# Nanobody substitutions at the surface of a MarR family regulator

The target is a MarR family winged helix-turn-helix transcriptional regulator from Neptunomonas.

Target sequence: MNIDECIFFSLNSTARKASKFWKQSVSELGVTGVQGLVLHALLEEDQITSVQLGKRVQLDSATMTGVLDRLEQSDLIRRMADIQDRRAVQITLTAAGKEVTEKLQHRLVEANQNYTRNLNDQELKTLKDLLAKL

Starting nanobody, numbered sequentially: QVQLVESGGGLVQAGGSLRLSCVVSGSIDDVEEMGWYRQAPGKQRELVAAIDSDDRTTYVDSVKGRFTISKDNAKKTVYLQMNSLKPEDTADYFCNLLEFIVLFYSVWGQGTQVTVSS

A model of the two together, with the target as the first chain:
Amino acid sequence: MNIDECIFFSLNSTARKASKFWKQSVSELGVTGVQGLVLHALLEEDQITSVQLGKRVQLDSATMTGVLDRLEQSDLIRRMADIQDRRAVQITLTAAGKEVTEKLQHRLVEANQNYTRNLNDQELKTLKDLLAKL
Amino acid sequence: QVQLVESGGGLVQAGGSLRLSCVVSGSIDDVEEMGWYRQAPGKQRELVAAIDSDDRTTYVDSVKGRFTISKDNAKKTVYLQMNSLKPEDTADYFCNLLEFIVLFYSVWGQGTQVTVSS
Repeated sequence: MNIDECIFFSLNSTARKASKFWKQSVSELGVTGVQGLVLHALLEEDQITSVQLGKRVQLDSATMTGVLDRLEQSDLIRRMADIQDRRAVQITLTAAGKEVTEKLQHRLVEANQNYTRNLNDQELKTLKDLLAKL
Repeated sequence: QVQLVESGGGLVQAGGSLRLSCVVSGSIDDVEEMGWYRQAPGKQRELVAAIDSDDRTTYVDSVKGRFTISKDNAKKTVYLQMNSLKPEDTADYFCNLLEFIVLFYSVWGQGTQVTVSS
């Protein structure tokens, strides 16, 4: 089996290309790829704890705290104390954060269409179905 | 596989300076953010300074004006210039790098000890 026939190499190579496309798509909005993912997660589920958010984006707690510090310094998120548990910190989008994240969602629609432009509708459906079986 | 090699720690008197260096082995093409964290005995690891691919920087309030993070992409190195050191800066300092390949991966160095004597 040569390397081009190996499914692990093919998946990792394809995922790297997708990640570069994602990073370029979000960088035009003035955020890094990780910042874009965090903002997107908060738009889907606002006011979650730093721990819950870290689990969702698969980052360790120290790294997650650092990413949140950077987003807060940019005025894109706000930390809030949980009324029921004073030691719990919830993360929410600011007005500016919501605006950036909504532009990100619109950009993601365009990015998906552009990234898959070499596939027809049937090929894309088949690809998604096959990926789901893995 | 990316690895981080830290240097520049040591013993220094209060008011002194140190410069930490972190050399990245491997490709930096996928690196999103690099930074310095510290951990004092009995405390959790905390962000000290970070720099992203667009050179945007972040500092914890206690070091603003005293510490400067910078990077040299040609040397694959991130620096932390620490001036006006105080005993409360005593900690293990860790280089951290966040890359995006398939998922986000946090990579840590082994740490370098900084001790500030009064």

All structures and binding effects described here are computed, and none has been measured.

## CDR3 and its neighbouring loops

The first mutant, F104L/S106A, alters CDR3 of the starting design, which has no reliable pose from which to read contacts. When the pair is introduced, the predicted complex is tighter, and this mutant becomes the parent, the best design so far. Leu104 rests against the target's Val34, Leu37 and Leu59, and Ala106 against its Thr63. Aliphatic side chains probably suit this largely nonpolar patch, though neither substitution can be credited alone.

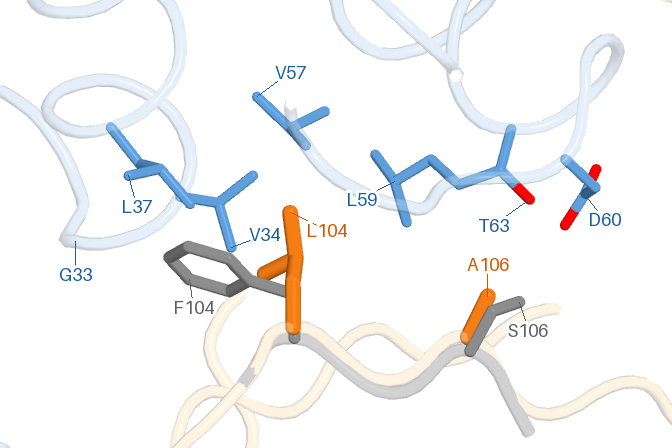
F104L/S106A near the target's Val34, Leu37, Leu59 and Thr63, with old side chains gray, new ones orange and target residues blue. Dashes in these pictures mark polar contacts in a single prediction; some don't hold up in repeat predictions, and the text doesn't count them.

L98M replaces a CDR3 leucine lying against the target's Val34 and Thr63. Under this substitution, predicted affinity holds roughly steady, and the parent is kept. Methionine preserves those contacts and reaches the target's Val67, suggesting that one flexible hydrophobic residue can stand in for another.

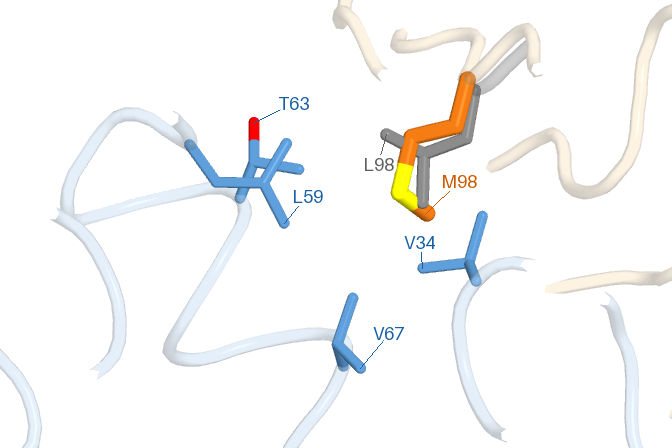
L98M with the target's Val34, Leu59, Thr63 and Val67.

E33I/I101V changes Glu33 in CDR1, which hydrogen-bonds to the target's Thr32 and forms a salt bridge with its Arg70, and Ile101 in CDR3, whose backbone bonds to the target's Ser19. With both in place, the binder is expected to bind far worse, and the parent stands. No dependable pose emerges. Losing the carboxylate is a plausible cause, but Val101 may contribute.

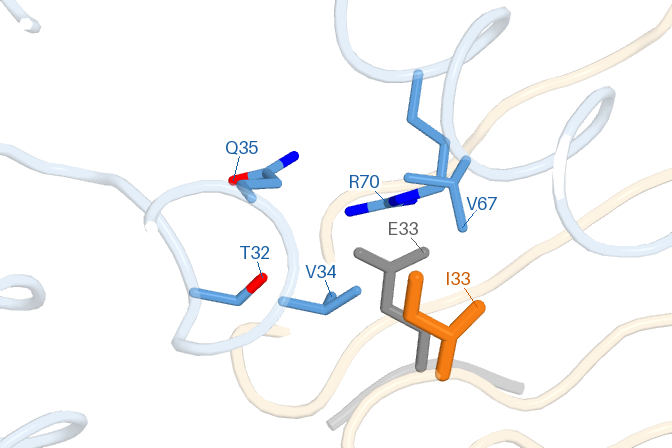
E33I with the target's Thr32, Gln35 and Arg70.

I101L/V102Y alters the same Ile101 and its neighbour Val102, which touches the target's Ala15. Following these substitutions, the modelled complex stays about as strong, so neither is retained. Leu101 keeps the backbone bond and meets the target's Arg16, while Tyr102 adds its Asn12. The binder's Glu32, however, loses its packing against the target's Thr32, perhaps offsetting the gains.

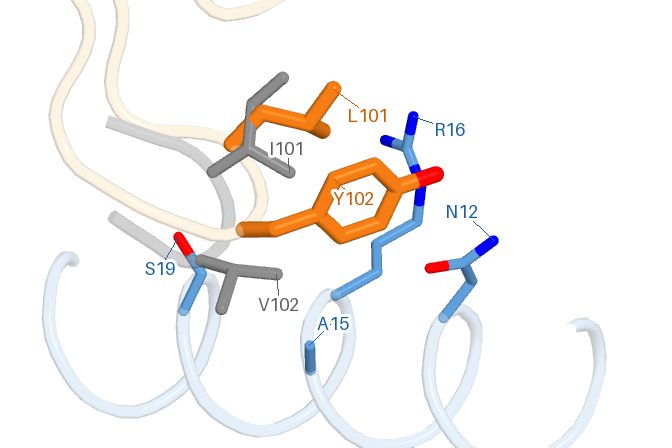
I101L/V102Y with the target's Asn12, Ala15, Arg16 and Ser19.

T57W/V102E changes Val102 again, together with Thr57 in CDR2, which grazes the target's Arg70 and Gln73. When these are introduced, the predicted complex is little different, and the parent remains. Trp57 finds no lasting partner, Glu102 still touches the target's Ala15, and the binder's Glu32 again loses its Thr32 packing. Both substituted positions appear peripheral enough to accept quite different chemistry.

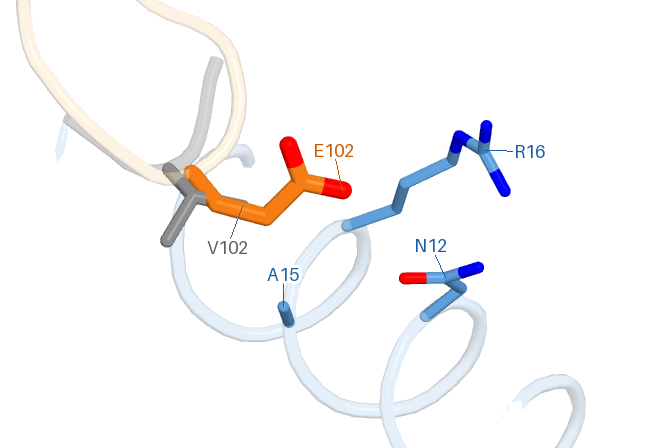
V102E with the target's Asn12, Ala15 and Arg16.

T58L/F100H replaces Thr58 in CDR2, which hydrogen-bonds to the target's Arg70, and Phe100 in CDR3, which nestles against the target's Trp22, Lys23 and Gly33. Under this pair, predicted affinity goes down, and the mutant is discarded. Its placement becomes uncertain. Leucine lacks the hydroxyl and histidine is more polar than phenylalanine, so either could be responsible.

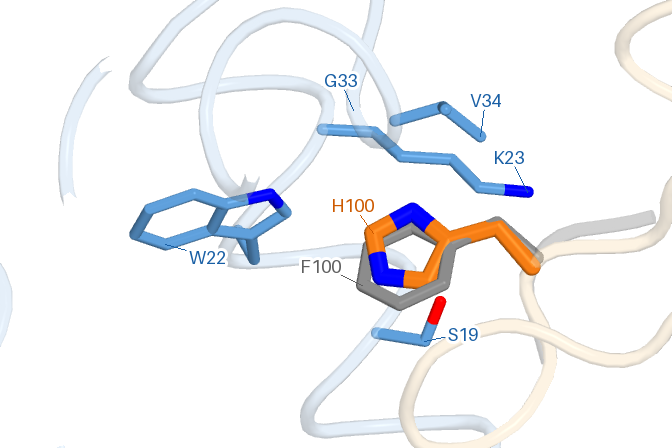
F100H with the target's Trp22, Lys23, Gly33 and Val34.

## CDR3 opposite the target's Thr63

L98P revisits the leucine beside the target's Val34 and Thr63. With proline in place, the binder is predicted to bind worse, and leucine stays. The model cannot settle on a pose. Unlike methionine, proline restricts the backbone and probably lacks the reach to cover this patch.

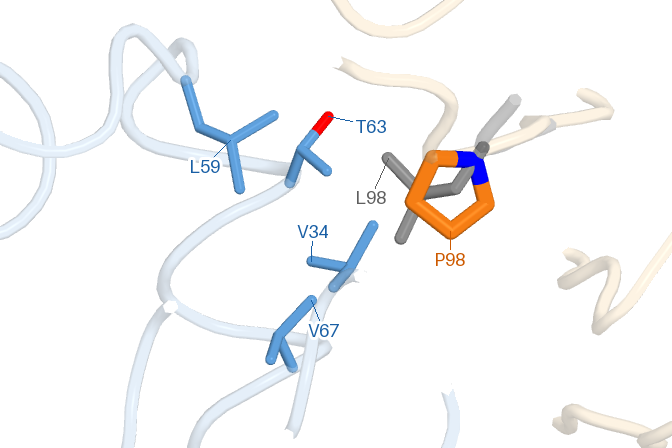
L98P with the target's Val34, Leu59, Thr63 and Val67.

N96R replaces the asparagine at the base of CDR3 that hydrogen-bonds to the target's Thr63. Owing to this substitution, the computed complex weakens sharply, and the parent is unchanged. No reliable pose remains. Arginine can donate hydrogen bonds, but its long, charged side chain probably cannot reproduce the short amide's geometry.

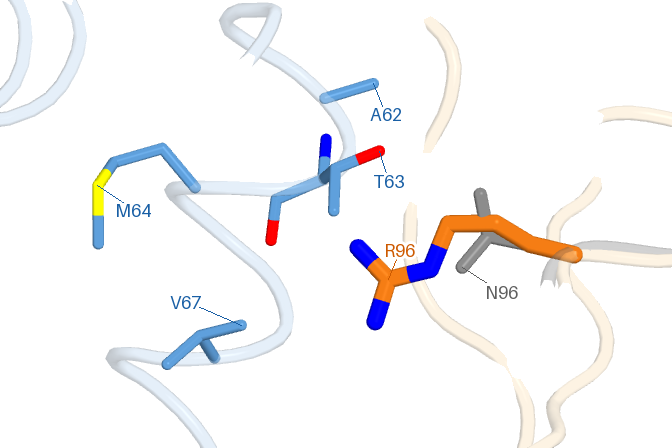
N96R, laid onto the parent's pose, with the target's Ala62, Thr63, Met64 and Val67.

L98Y/I101V alters Leu98, against the target's Val34 and Thr63, and Ile101, bonded through its backbone to the target's Ser19. When both are introduced, the predicted complex is much weaker, and neither is kept. Docking is again uncertain. A rigid aromatic ring may crowd position 98, although Val101 has now appeared twice in much weaker predicted complexes and cannot be excluded.

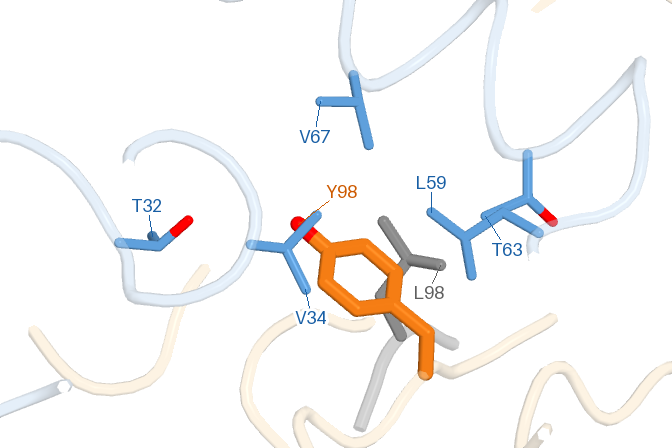
L98Y with the target's Val34, Leu59, Thr63 and Val67.

## Contacts of CDR1, CDR2 and CDR3

E32D/V102P changes Val102, beside the target's Ala15, and Glu32 in CDR1, which bonds to the backbone of the target's Gly33 and Val34. Under these substitutions, predicted affinity goes up, and the mutant becomes the parent. Asp32 keeps those bonds and adds one to the target's Thr32, while Pro102 rests on its Ser19 and the binder's Phe100 reaches its Leu37. The binder loses Asp30's salt bridge to Lys23 and Ile101's bond to Ser19. The shorter acid may fit the start of the target's helix better, or proline may stiffen CDR3; their effects are not separated.

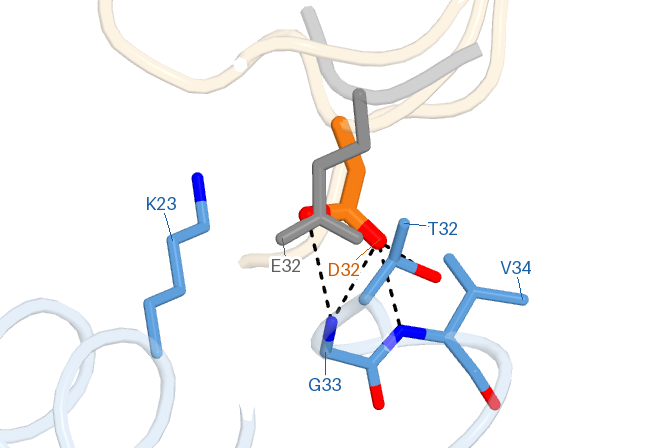
E32D with the target's Lys23, Thr32, Gly33 and Val34.

N96T again replaces the asparagine bonded to the target's Thr63. With threonine in place, the binder is expected to bind far worse, and Asn96 stays. The mutant has no trustworthy pose, suggesting that a small polar residue is insufficient without the amide's reach and shape.

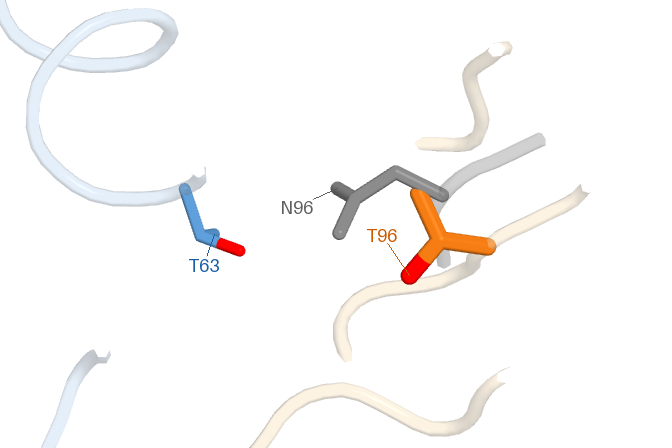
N96T with the target's Thr63.

D54S changes a CDR2 aspartate that only brushes the target's Ser27. Following this substitution, the modelled complex stays much as before, and the parent is retained. Serine makes no persistent contact, so this position probably contributes little.

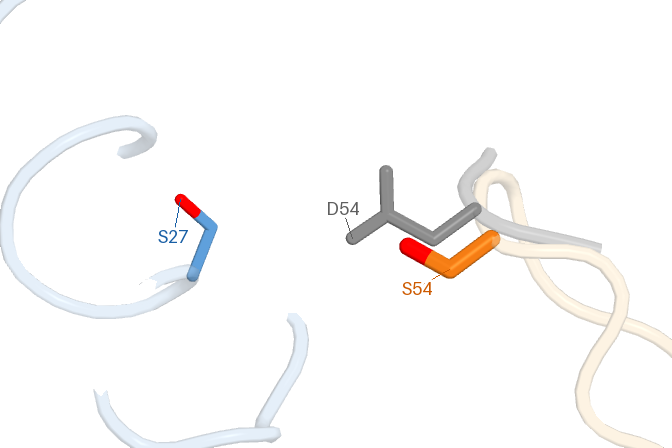
D54S with the target's Ser27.

I101G removes a side chain from a residue that now only skims the target's Ser19. When glycine is introduced, the predicted complex is tighter, and this mutant becomes the parent. Gly101 takes over the backbone bond to Ser19 from the binder's Phe100. The binder's Pro102 shifts from Ser19 to Ala15, its Leu98 gains Leu59, and its Glu33 replaces Asp32 in packing against Val34. Glycine probably permits a loop conformation that larger residues disfavor.

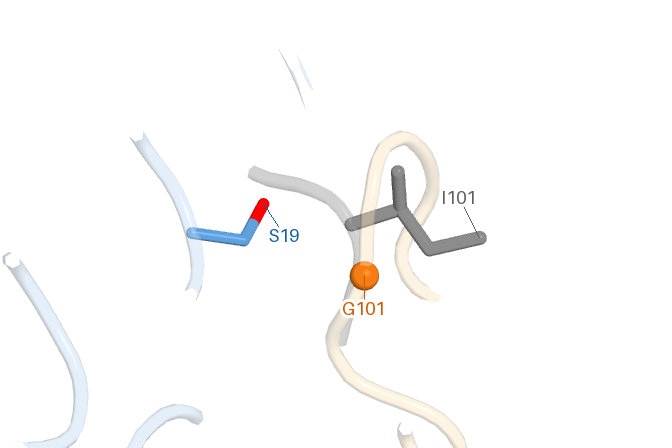
I101G with the target's Ser19.

D29N/N96P alters Asp29 in CDR1, in marginal contact with the target's Lys23, and Asn96, the partner of the target's Thr63. Under this pair, predicted affinity falls steeply, and the parent stands. No convincing pose is found. Earlier results at position 96 make proline the likelier cause, though Asn29 is not tested alone.

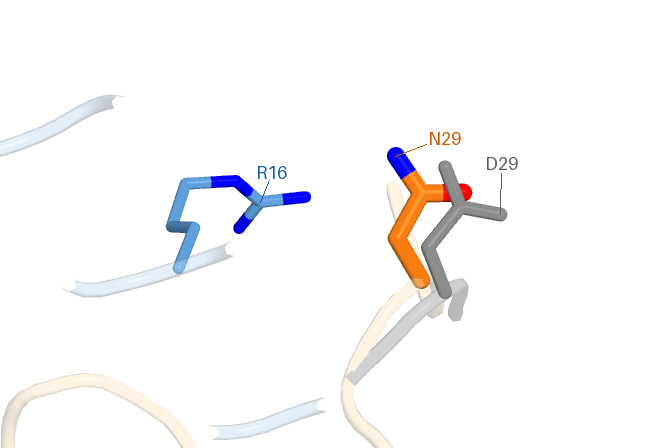
D29N with the target's Arg16.

T58D replaces the threonine that bonds to the target's Arg70 and lies against its Gln73. With aspartate in place, the binder is predicted to bind about equally well, and Thr58 is kept. Asp58 forms a salt bridge with Arg70 but loses Gln73, apparently an even exchange.

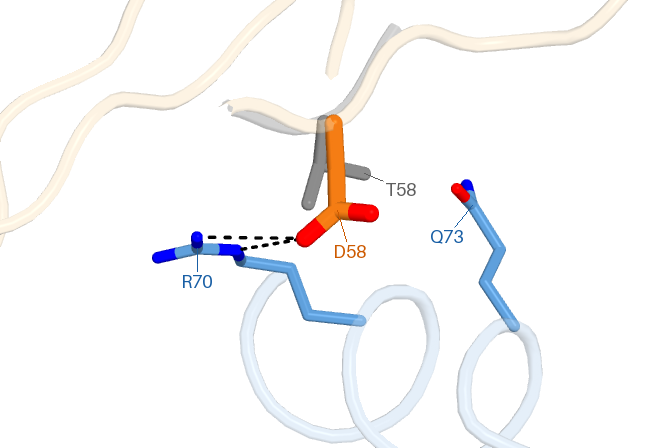
T58D with the target's Arg70 and Gln73.

D52E/F100S changes Asp52 in CDR2, which pairs with the target's Arg70, and Phe100, which spans the target's Trp22, Lys23, Gly33, Val34 and Leu37. Owing to these substitutions, the computed complex weakens greatly, and both are dropped. Glu52 keeps its salt bridge and bonds to the target's Gln35, while Ser100 bonds to its Ser19 and Val34 but gives up Trp22, Lys23 and Leu37. Charge pairs also rearrange around the target's Arg16 and Lys23. The new polar contacts probably cannot compensate for the missing ring, although Glu52 may share responsibility.

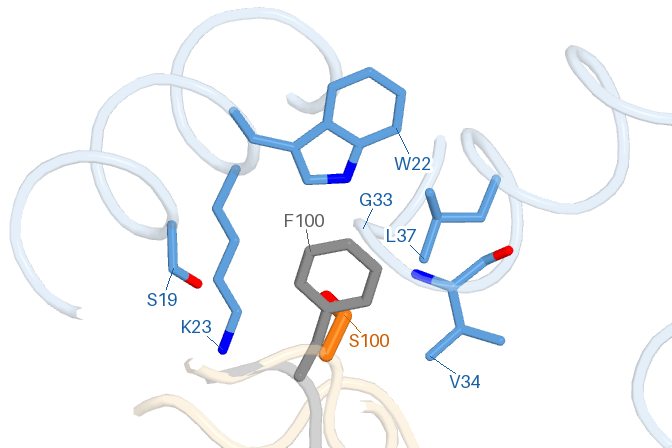
F100S with the target's Ser19, Trp22, Gly33, Val34 and Leu37.

N96L exchanges the amide bonded to the target's Thr63 for a similarly sized nonpolar group. When it is introduced, the predicted complex is much weaker, and the parent remains. Leu96 scarcely meets Thr63. The binder's Leu104 gains Val57, but its Leu98 loses Leu59 and its Trp108 loses packing against Asp60. The hydrogen bond thus appears to help position the surrounding residues.

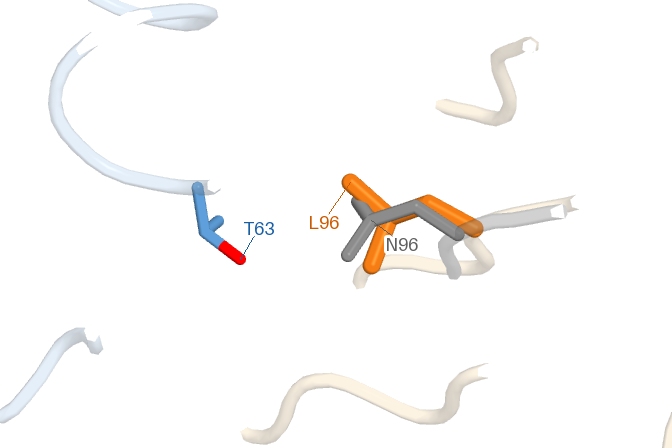
N96L with the target's Thr63.

P102A/A106K alters Pro102, against the target's Ala15 and Arg16, and Ala106, against its Thr63. Under this pair, predicted affinity drops sharply, and the parent is kept. The pose becomes unreliable. Since position 102 has accepted varied residues, a bulky charge at 106 is the likelier cause, though losing proline's rigidity may also matter.

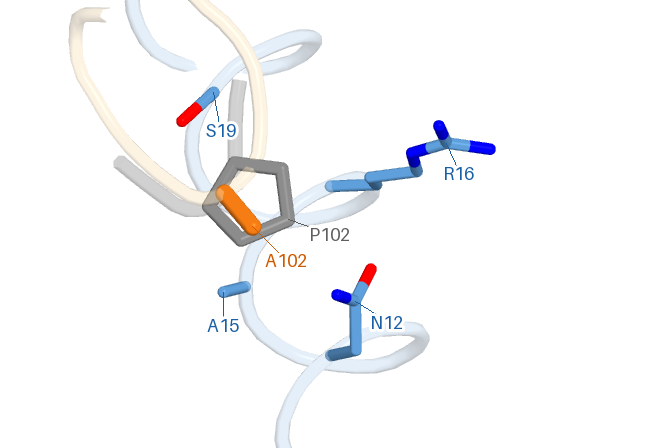
P102A with the target's Asn12, Ala15, Arg16 and Ser19.

## What the predictions favor

The best design carries E32D/I101G/V102P/F104L/S106A. It is predicted to bind far better than the starting nanobody, with a moderately confident interface.

Final sequence: QVQLVESGGGLVQAGGSLRLSCVVSGSIDDVDEMGWYRQAPGKQRELVAAIDSDDRTTYVDSVKGRFTISKDNAKKTVYLQMNSLKPEDTADYFCNLLEFGPLLYAVWGQGTQVTVSS

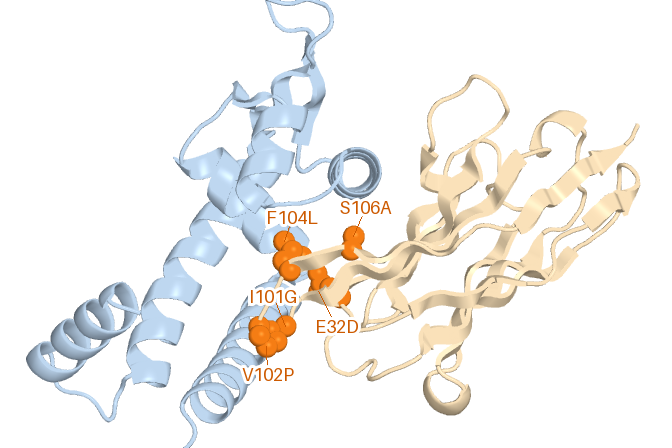
The final complex, with the target pale blue, the binder pale orange and side chains differing from the start as orange spheres.

The predictions favor a hydrophobic CDR3 held by a specific polar contact. The binder's Asn96 bonds to the target's Thr63, and every replacement tried is strongly disfavored. Leucine or methionine suits binder position 98, while Phe100 and Leu104 cover the target's nonpolar surface around Trp22, Val34, Leu37 and Leu59, with a small Ala106 against Thr63. Glycine is preferred at 101, beside Pro102.

In the other loops, the models favor acidic residues: the binder's Asp32 at the target's Thr32, Gly33 and Val34, and its Glu33 and Asp52 at the target's Arg70, which accepts either threonine or aspartate at binder position 58. Binder positions 54 and 57 appear permissive.

The clearest changes to avoid are replacing Asn96 and placing proline at 98. On the weaker evidence of paired substitutions, the predictions also discourage polar residues at 100, nonpolar ones at 33 or 58, tyrosine at 98, valine at 101 and lysine at 106.